Student: The target is a type II toxin-antitoxin system VapC family toxin from Cytophagales, with this sequence: MGTAYLLDTNAISKGLRGLFSEDGLAFFRSVVDTEANFSVITRIELLGFNPEDSKTEQTFQLFISEGYEYELTEEIVQATINLRKTVKIKLPDAIIAATALVHKMTLVSDNDTDFLRVPKLKYVNPARL

The starting minibinder is: QTLEEIRESFRAALRREYKNDQSAYFADLIFRLFLRYARKHGIEDEAELAAHYREFLRRFLRN

Predicted structure:
Amino acid sequence: MGTAYLLDTNAISKGLRGLFSEDGLAFFRSVVDTEANFSVITRIELLGFNPEDSKTEQTFQLFISEGYEYELTEEIVQATINLRKTVKIKLPDAIIAATALVHKMTLVSDNDTDFLRVPKLKYVNPARL
Amino acid sequence: QTLEEIRESFRAALRREYKNDQSAYFADLIFRLFLRYARKHGIEDEAELAAHYREFLRRFLRN
Repeated sequence: MGTAYLLDTNAISKGLRGLFSEDGLAFFRSVVDTEANFSVITRIELLGFNPEDSKTEQTFQLFISEGYEYELTEEIVQATINLRKTVKIKLPDAIIAATALVHKMTLVSDNDTDFLRVPKLKYVNPARL
Repeated sequence: QTLEEIRESFRAALRREYKNDQSAYFADLIFRLFLRYARKHGIEDEAELAAHYREFLRRFLRN
């Protein structure tokens, strides 16, 4: 199997709004072309945000409806608990990192500060491409 | 109407609301999301793809 990517909220928001460099946007488009994976936490954060224009909100809703959502399973809950015992990381980010770890996915995010500290987490930041 | 003709019509529609660079990016992005939809639903026939793409875009532009 090829590389599977899990997208966090900021990566999705910036990718859908065109807020990466040309290389970052090319990468984001390649992930969408393959399979866009995200946590239920990301759906909550992305759609719970009230963007300024309706096209942006409709684009977010379209992305969520056509992507693959990972639910908060007991396995992910336990992985999140264990992660938070060893890394100082906010709960939403811990759930997203744990989801990537449990499902052996590469996390796509622009939050280097938190995610580079997570052991064994494969990580790509489109902003550094 | 071919899939490519629908795609270009959509890009032209977006130019009325966005700068050219943004309209091209959004048109490509929405097309890629549509291709994910088509793959998920087993849609491979070009006429069927074009019909679904047109309906997909109609909902997006309905704002």

Tutor: Every structure and binding effect we discuss is computed rather than measured.

Student: Could Y18F, Y25K and L61E, one swap in each binder helix, give a tighter hold on the target?

Tutor: No, the predicted hold is looser. Neither the start nor this variant can be placed reliably on the target, so there are no contacts to explain why. The start remains the incumbent, our best design so far.

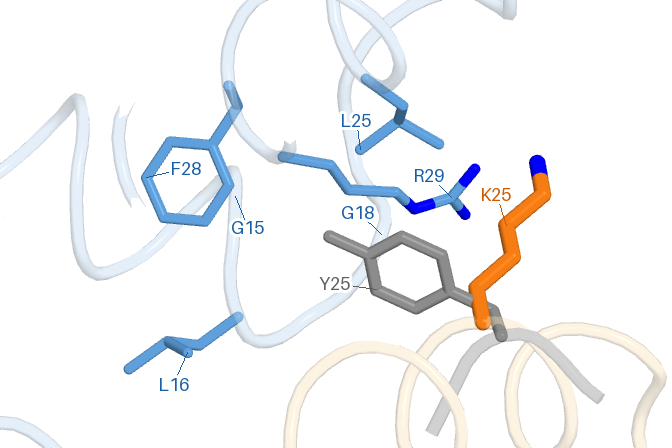
Binder swap Y25K is shown with the old side chain gray, the new one orange, and target residues including Gly15, Leu25 and Arg29 blue. The close-ups each come from a single predicted structure, whose polar contacts are dashed; the text follows the consensus of the predictions, so the two can differ.

Student: How would you sort Y25K paired with F60P in helix 3: stronger binder, weaker binder or no change?

Tutor: Weaker binder, as modelled, again with no dependable pose. Proline tends to disrupt helices, but its effect can't be separated from the lysine's.

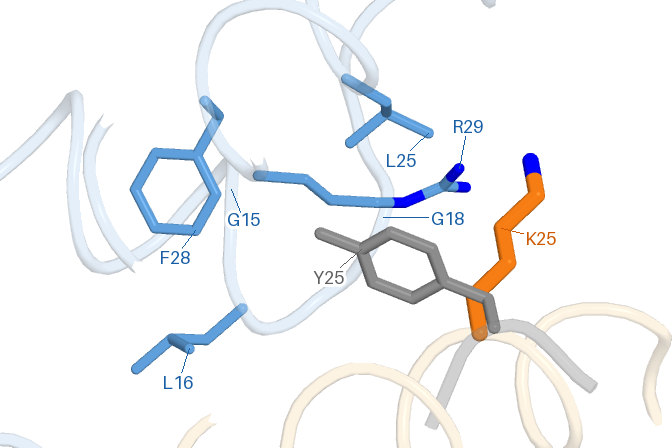
Binder swap Y25K appears with target Gly15, Leu16, Phe28 and Arg29.

Student: Could L33K and R39D, both in helix 2, cost the binder some grip?

Tutor: Yes, the predicted grip loosens. One swap puts a charge in place of a hydrophobic side chain and the other reverses a charge, but with the pose still uncertain, the cause stays open.

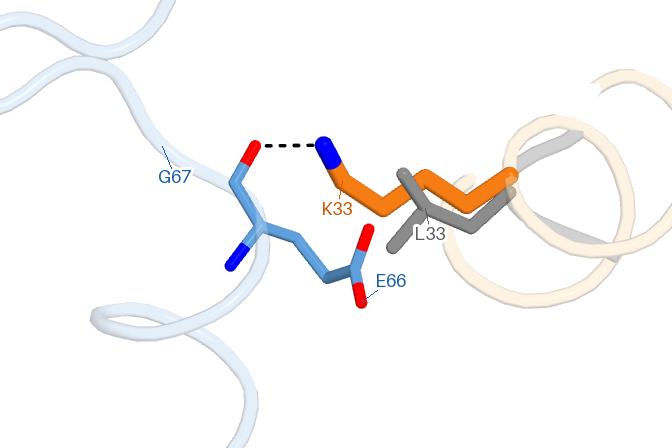
Binder swap L33K appears with target Glu66 and Gly67, the old binder overlaid on the new pose.

Student: Does binding survive R36L and K40F, which remove two positive charges from helix 2?

Tutor: No, it is predicted to weaken. This variant has no settled position to interpret either, so we keep the start.

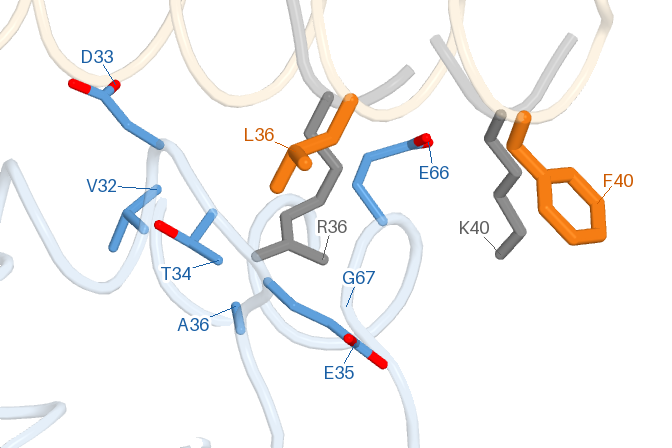
Binder swaps R36L and K40F appear with target Val32, Asp33, Thr34 and Glu66.

Student: Could Q22N in a loop and R54I in helix 3 tighten the hold?

Tutor: Yes, the computed hold is tighter, and a reliable pose emerges. Binder Asn22, one carbon shorter than glutamine, hydrogen-bonds to the backbone of target Arg17, while binder Ile54 makes no lasting target contact. The shorter amide may help seat the loop, though either swap could be responsible. Both carry forward.

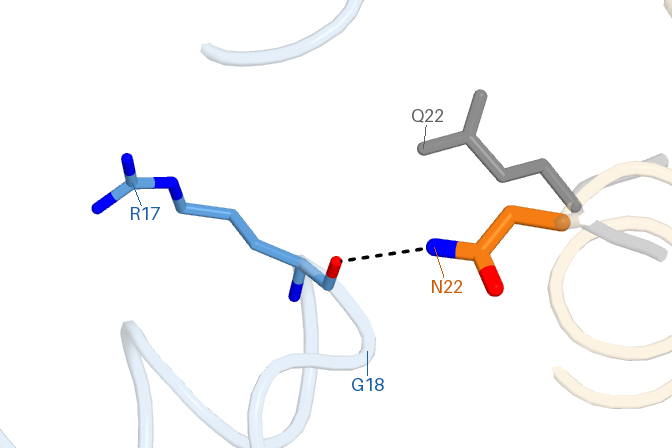
Binder swap Q22N appears with target Arg17 and Gly18.

Student: Besides that bond from binder Asn22, the incumbent's Tyr25 hydrogen-bonds to the backbone of target Gly15 and rests against target Gly18, Leu25 and Arg29. Is N22Y with Y25Q stronger, weaker or unchanged?

Tutor: Far weaker in the prediction, and the pose becomes uncertain again. Both side chains bonded to the same short stretch of target backbone, so replacing them together probably removes an anchor.

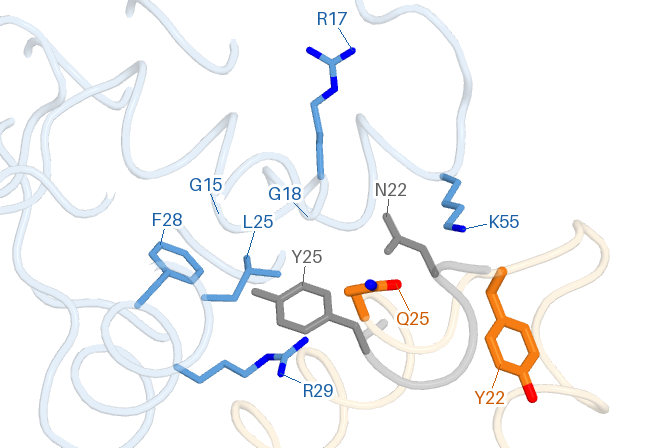
Binder swaps Y25Q and N22Y appear with target Gly15, Arg17, Gly18 and Leu25.

Student: In helix 2, binder Phe26 lies against target Lys55 and Thr59, and binder Leu33 against target Val32 and Leu62. Could F26L and L33I cost some grip?

Tutor: No, the modelled grip tightens, making this the incumbent. Binder Leu26 only grazes target Leu16 and Thr59, and binder Ile33 meets target Glu66. Other contacts shift too: binder Ile30 reaches target Leu62, binder Arg36 moves its hydrogen bond from the backbone of target Thr34 to that of Glu66, and binder Arg39 bonds to the backbone of target Asp33. Binder Asp28 loses its salt bridge to target Arg29. Perhaps the reshaped side chains let the whole helix settle differently.

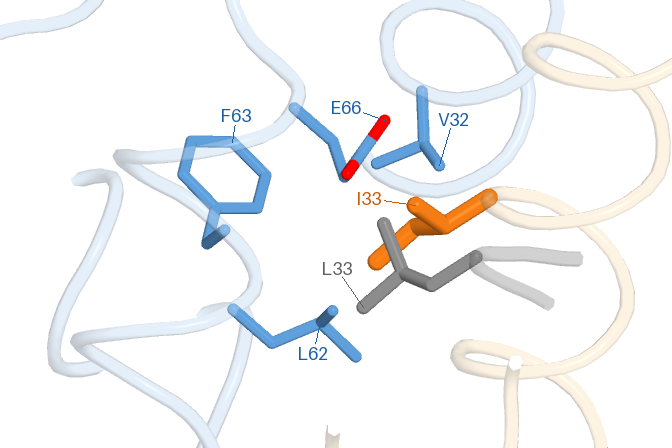
Binder swap L33I appears with target Val32, Leu62, Phe63 and Glu66.

Student: On that helix, binder Leu29 touches target Leu16, Phe28 and Val32, binder Ile30 touches target Leu62, and binder Tyr37 just brushes target Glu66. Does binding survive L29M, I30T and Y37L intact?

Tutor: Yes, and it is predicted to improve, so all three stay. Binder Met29 keeps the leucine's partners and adds target Arg29, binder Thr30 hydrogen-bonds to target Thr59, and binder Leu37 nestles against target Ser65 and Glu66. Binder Ile33 gains target Leu62 and Phe63, although binder Arg36 and Arg39 lose their bonds to the target backbone. Flexible methionine may fit the hydrophobic patch better while threonine satisfies a polar neighbour, but no single swap can take the credit.

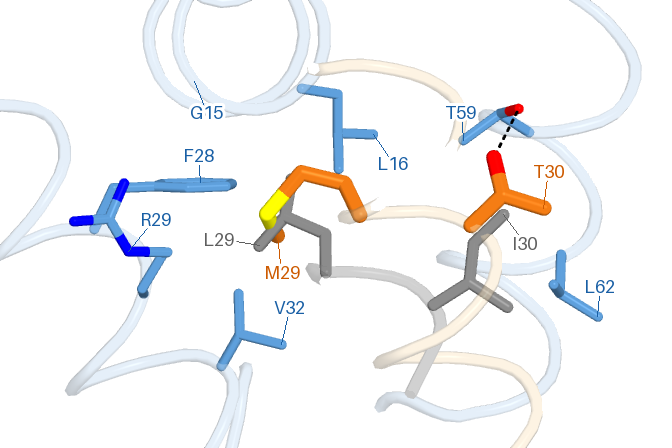
Binder swaps L29M and I30T appear with target Leu16, Phe28, Val32, Thr59 and Leu62.

Student: Binder Tyr25 still bonds to target Gly15 and lies on target Leu16, Arg17, Gly18 and Leu25, while binder Leu26 now meets target Lys55 and Thr59. Could Y25F and L26I give a tighter hold?

Tutor: No, a far looser one is predicted, with no trustworthy pose. Phenylalanine keeps the ring but lacks the hydroxyl, which suggests that the hydrogen bond matters. Isoleucine, branching closer to the backbone, may also fit poorly.

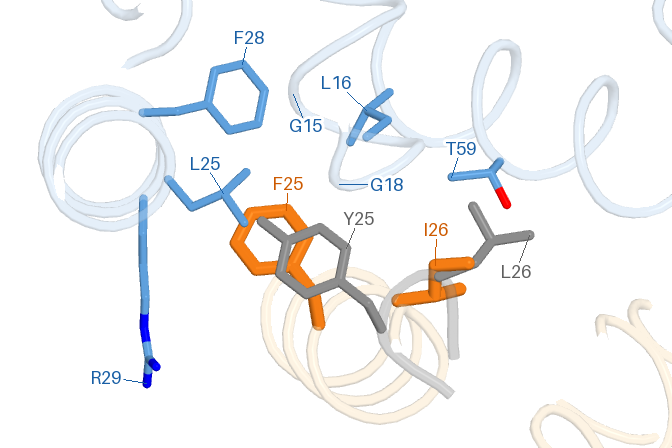
Binder swaps Y25F and L26I appear with target Gly15, Leu16, Leu25 and Thr59.

Student: Binder Tyr18 in helix 1 touches target Asp53 and Lys55, hydrogen-bonding to the aspartate. Binder Tyr53 in helix 3 has no regular target partner. Which bin takes Y18L with Y53F: stronger, weaker or no change?

Tutor: Stronger, by the prediction, and both swaps are kept. Binder Leu18 touches the same residues without the hydrogen bond, and binder Phe53 stays out of the interface. Binder Phe60 also loses a backbone hydrogen bond to target Lys55, so the contacts don't explain the gain.

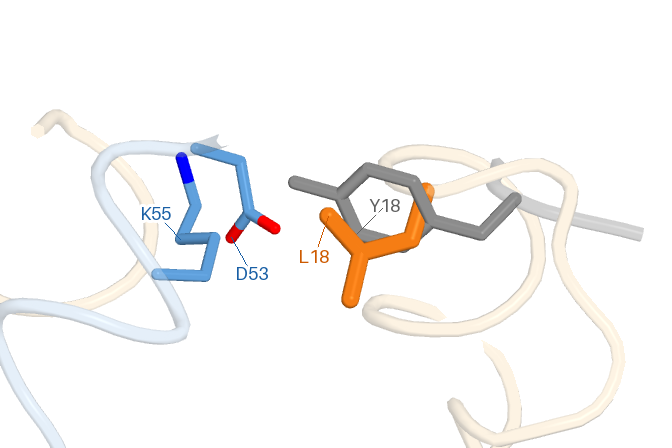
Binder swap Y18L appears with target Asp53 and Lys55.

Student: Binder Asn22 and Tyr25 hold the target backbone at Arg17 and Gly15, and binder Ile33 sits against target Leu62, Phe63 and Glu66. Could N22M, Y25L and I33A cost some grip?

Tutor: Yes, the computed grip loosens greatly, and no clear pose remains. Methionine and leucine can't reproduce those hydrogen bonds, and alanine probably leaves a gap over the hydrophobic patch. Any of these could contribute.

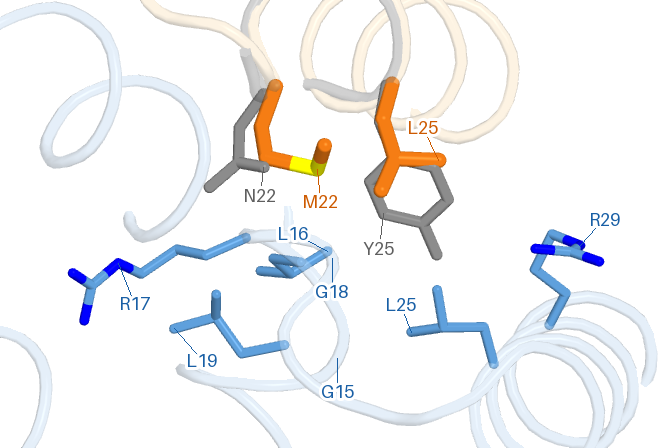
Binder swaps Y25L and N22M appear with target Gly15, Arg17 and Leu25, the variant overlaid on the earlier design's pose.

Student: Does binding survive L18A and Y25Q, which replace the binder's leucine against target Asp53 and Lys55 and its tyrosine bonded to target Gly15?

Tutor: No, predicted binding weakens sharply. Binder Ala18 loses steady contact, and binder Gln25 touches only target Gly18 and Leu25, without the hydrogen bond. New packing elsewhere, such as binder Arg32 on target Asp33, doesn't compensate. Alanine seems too short, and a polar tip alone may be no substitute for tyrosine.

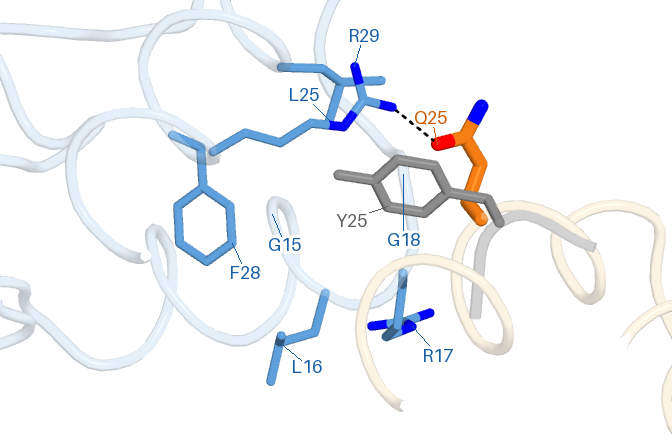
Binder swap Y25Q appears with target Gly15, Leu16, Gly18 and Leu25.

Student: Binder Lys40 forms a salt bridge with target Glu66 and bonds to its backbone, while the binder's terminal Asn63 skims target Ser54, Lys55 and Gln58. Could K40D and N63Q, plus L18F beside target Asp53 and Lys55, tighten the hold?

Tutor: No, the modelled hold is much looser, and the placement is unreliable. Aspartate would be expected to repel target Glu66, though the two larger side chains may share the blame.

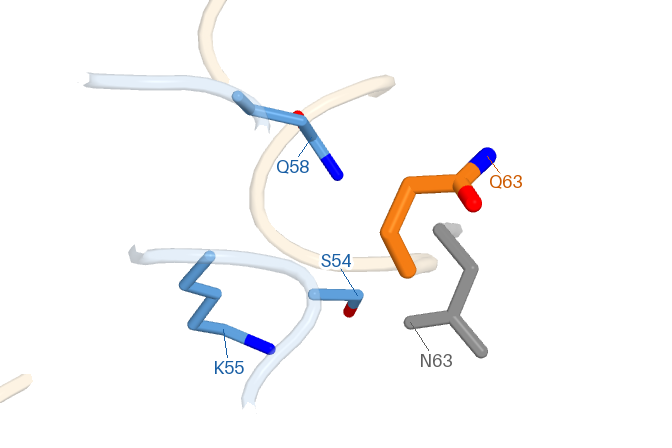
Binder swap N63Q appears with target Ser54, Lys55 and Gln58.

Student: Binder Leu37 rests on target Ser65 and Glu66, and binder Phe56 in helix 3 on target Leu62. Do L37K and F56K make a stronger binder, a weaker one or no change?

Tutor: A weaker one, as computed. Binder Lys37 gains a salt bridge with target Glu66, but binder Lys56 finds no stable partner. Binder Arg36 also loses its packing on target Val32 and Glu66, and binder Asn22 its hydrogen bond. The new charge pair apparently can't repay those losses.

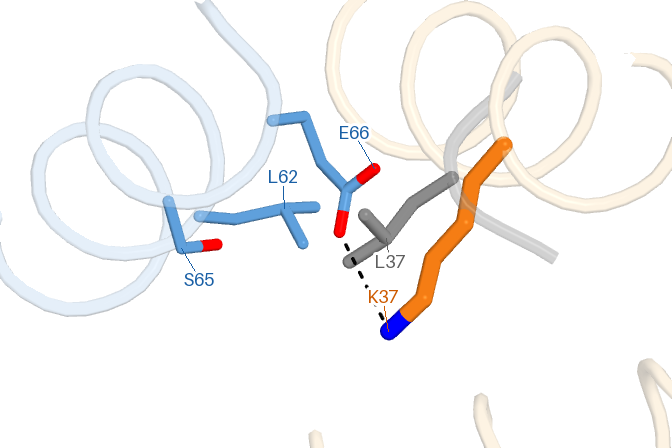
Binder swap L37K appears with target Leu62, Ser65 and Glu66.

Student: In the incumbent, Asn22 bonds to target Arg17, and binder Leu26 lies on target Thr56 and Thr59. Could N22A and L26I cost some grip?

Tutor: Yes, the predicted grip loosens. Binder Ala22 hardly reaches target Arg17, and binder Ile26 makes only glancing contact with target Leu16, Arg17, Thr56 and Thr59. The missing bond, the poorer packing or both may be responsible.

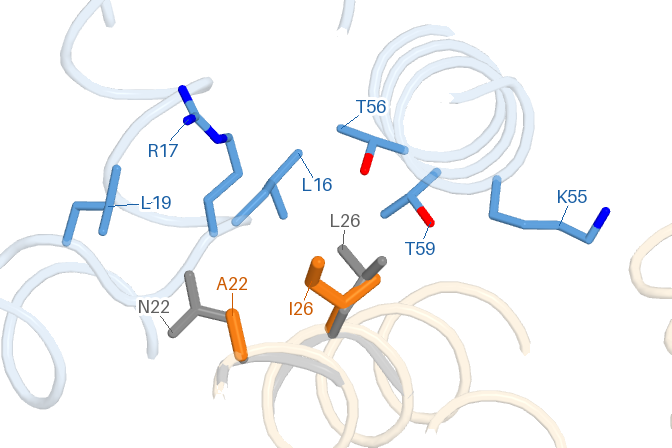
Binder swaps L26I and N22A appear with target Leu16, Arg17, Thr56 and Thr59.

Student: Binder Leu18 touches target Asp53 and Lys55, binder Lys40 pairs with target Glu66, and binder Leu61 grazes target Lys55. Does binding come through L18I, K40E and L61M intact?

Tutor: No, it is predicted to weaken greatly. Binder Ile18 keeps both partners and binder Met61 settles against target Lys55, but binder Glu40 puts a negative charge beside target Glu66. Nearby, binder Arg36 and Leu37 lose some packing. Repulsion is a likely cause and fits the K40D variant too, though neither isolates it.

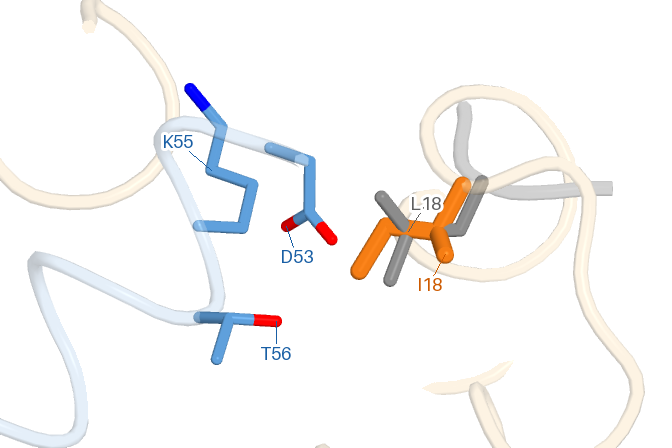
Binder swap L18I appears with target Asp53, Lys55 and Thr56.

Student: Binder Glu8 in helix 1, and Ser23 and Leu35 in helix 2, have no consistent target contact. Could E8Q, S23A and L35V give a tighter hold?

Tutor: Yes, a tighter hold is predicted, and this becomes the incumbent. The new residues don't engage the target either, and binder Asn22 even loses its bond to target Arg17, so that bond looks dispensable. Alanine might steady its helix, but the contacts offer no explanation.

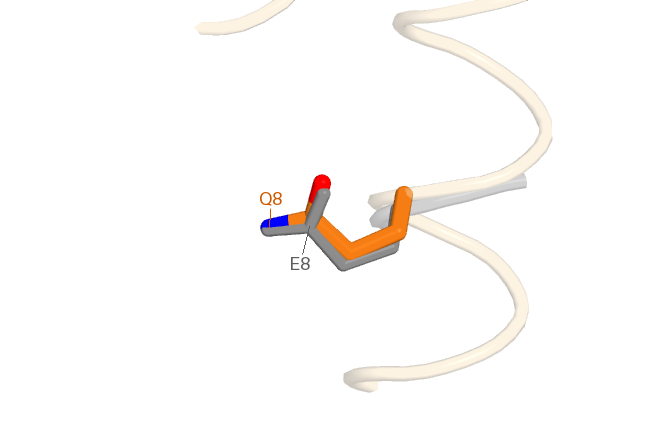
Binder swap E8Q appears with no target residue near enough to draw.

Student: Binder Leu14 in helix 1 touches target Lys55. Binder Phe60 in helix 3 touches target Lys55 and Gln58, with a backbone hydrogen bond to the latter. Where does L14Y with F60M belong: stronger, weaker or no change?

Tutor: Much weaker, as modelled. Both new side chains keep the same packing partners, but the bond to target Gln58 disappears, as does a backbone hydrogen bond from binder Asn63 to target Ser54. The altered shapes may displace the end of helix 3.

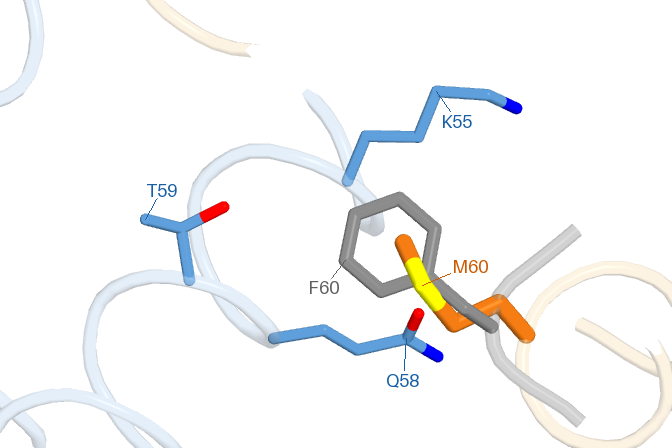
Binder swap F60M appears with target Lys55, Gln58 and Thr59.

Student: Binder Arg16 in helix 1 has no lasting target contact, and binder Phe34 in helix 2 only brushes target Leu62. Could R16E and F34Y cost some grip?

Tutor: No, the predicted grip stays about as before. Binder Glu16 remains outside the interface, and binder Tyr34 sits more fully against target Leu62, apparently to little benefit. The incumbent stays.

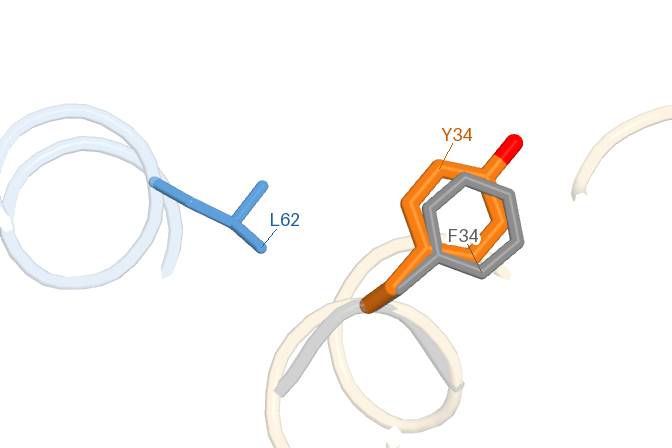
Binder swap F34Y appears with target Leu62.

Student: Which design is best overall?

Tutor: The one carrying E8Q, Y18L, Q22N, S23A, F26L, L29M, I30T, L33I, L35V, Y37L, Y53F and R54I. It is predicted to bind far better than the start, with a confidently modelled interface.

Its sequence is: QTLEEIRQSFRAALRRELKNDNAAYLADMTFRIFVRLARKHGIEDEAELAAHFIEFLRRFLRN

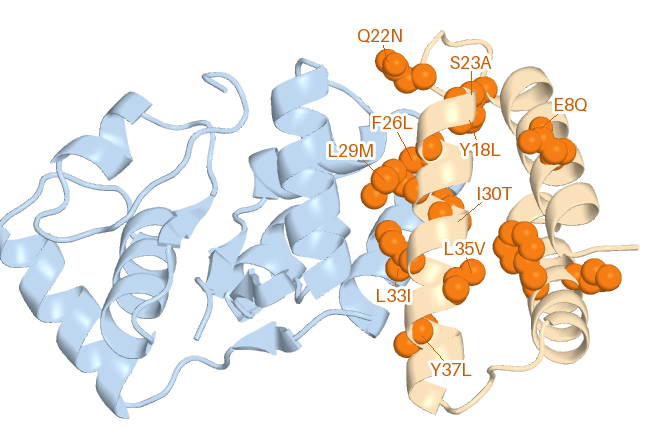
The whole final complex is shown with the target pale blue, the binder pale orange, and side chains that differ from the start as orange spheres.

Student: So what does this target want from a binder?

Tutor: The predictions favor an interface carried by helix 2, though the swaps come in groups, so individual roles are inferred. At one end, binder Tyr25 offers a ring for packing and a hydroxyl for the backbone of target Gly15. In the middle, hydrophobic binder Met29 and Ile33 cover target Leu16, Phe28, Leu62 and Phe63, while binder Leu26 and the small, polar Thr30 meet target Thr59. Further along, binder Leu37 lies against target Ser65 and Glu66, and positive binder Arg32, Arg36 and Lys40 pair with acidic target Asp33 and Glu66.

The other helices add support. Binder Leu14 and Leu18 pack against target Lys55, which forms a salt bridge with binder Glu17. Aromatic binder Phe56 meets target Leu62, and binder Phe60 meets target Lys55 and Gln58.

The predictions disfavor variants that replace binder Tyr25, make position 40 acidic, put isoleucine at 26, cut 18 or 33 down to alanine, put lysine at 33, or give up the phenylalanine at 56 or 60.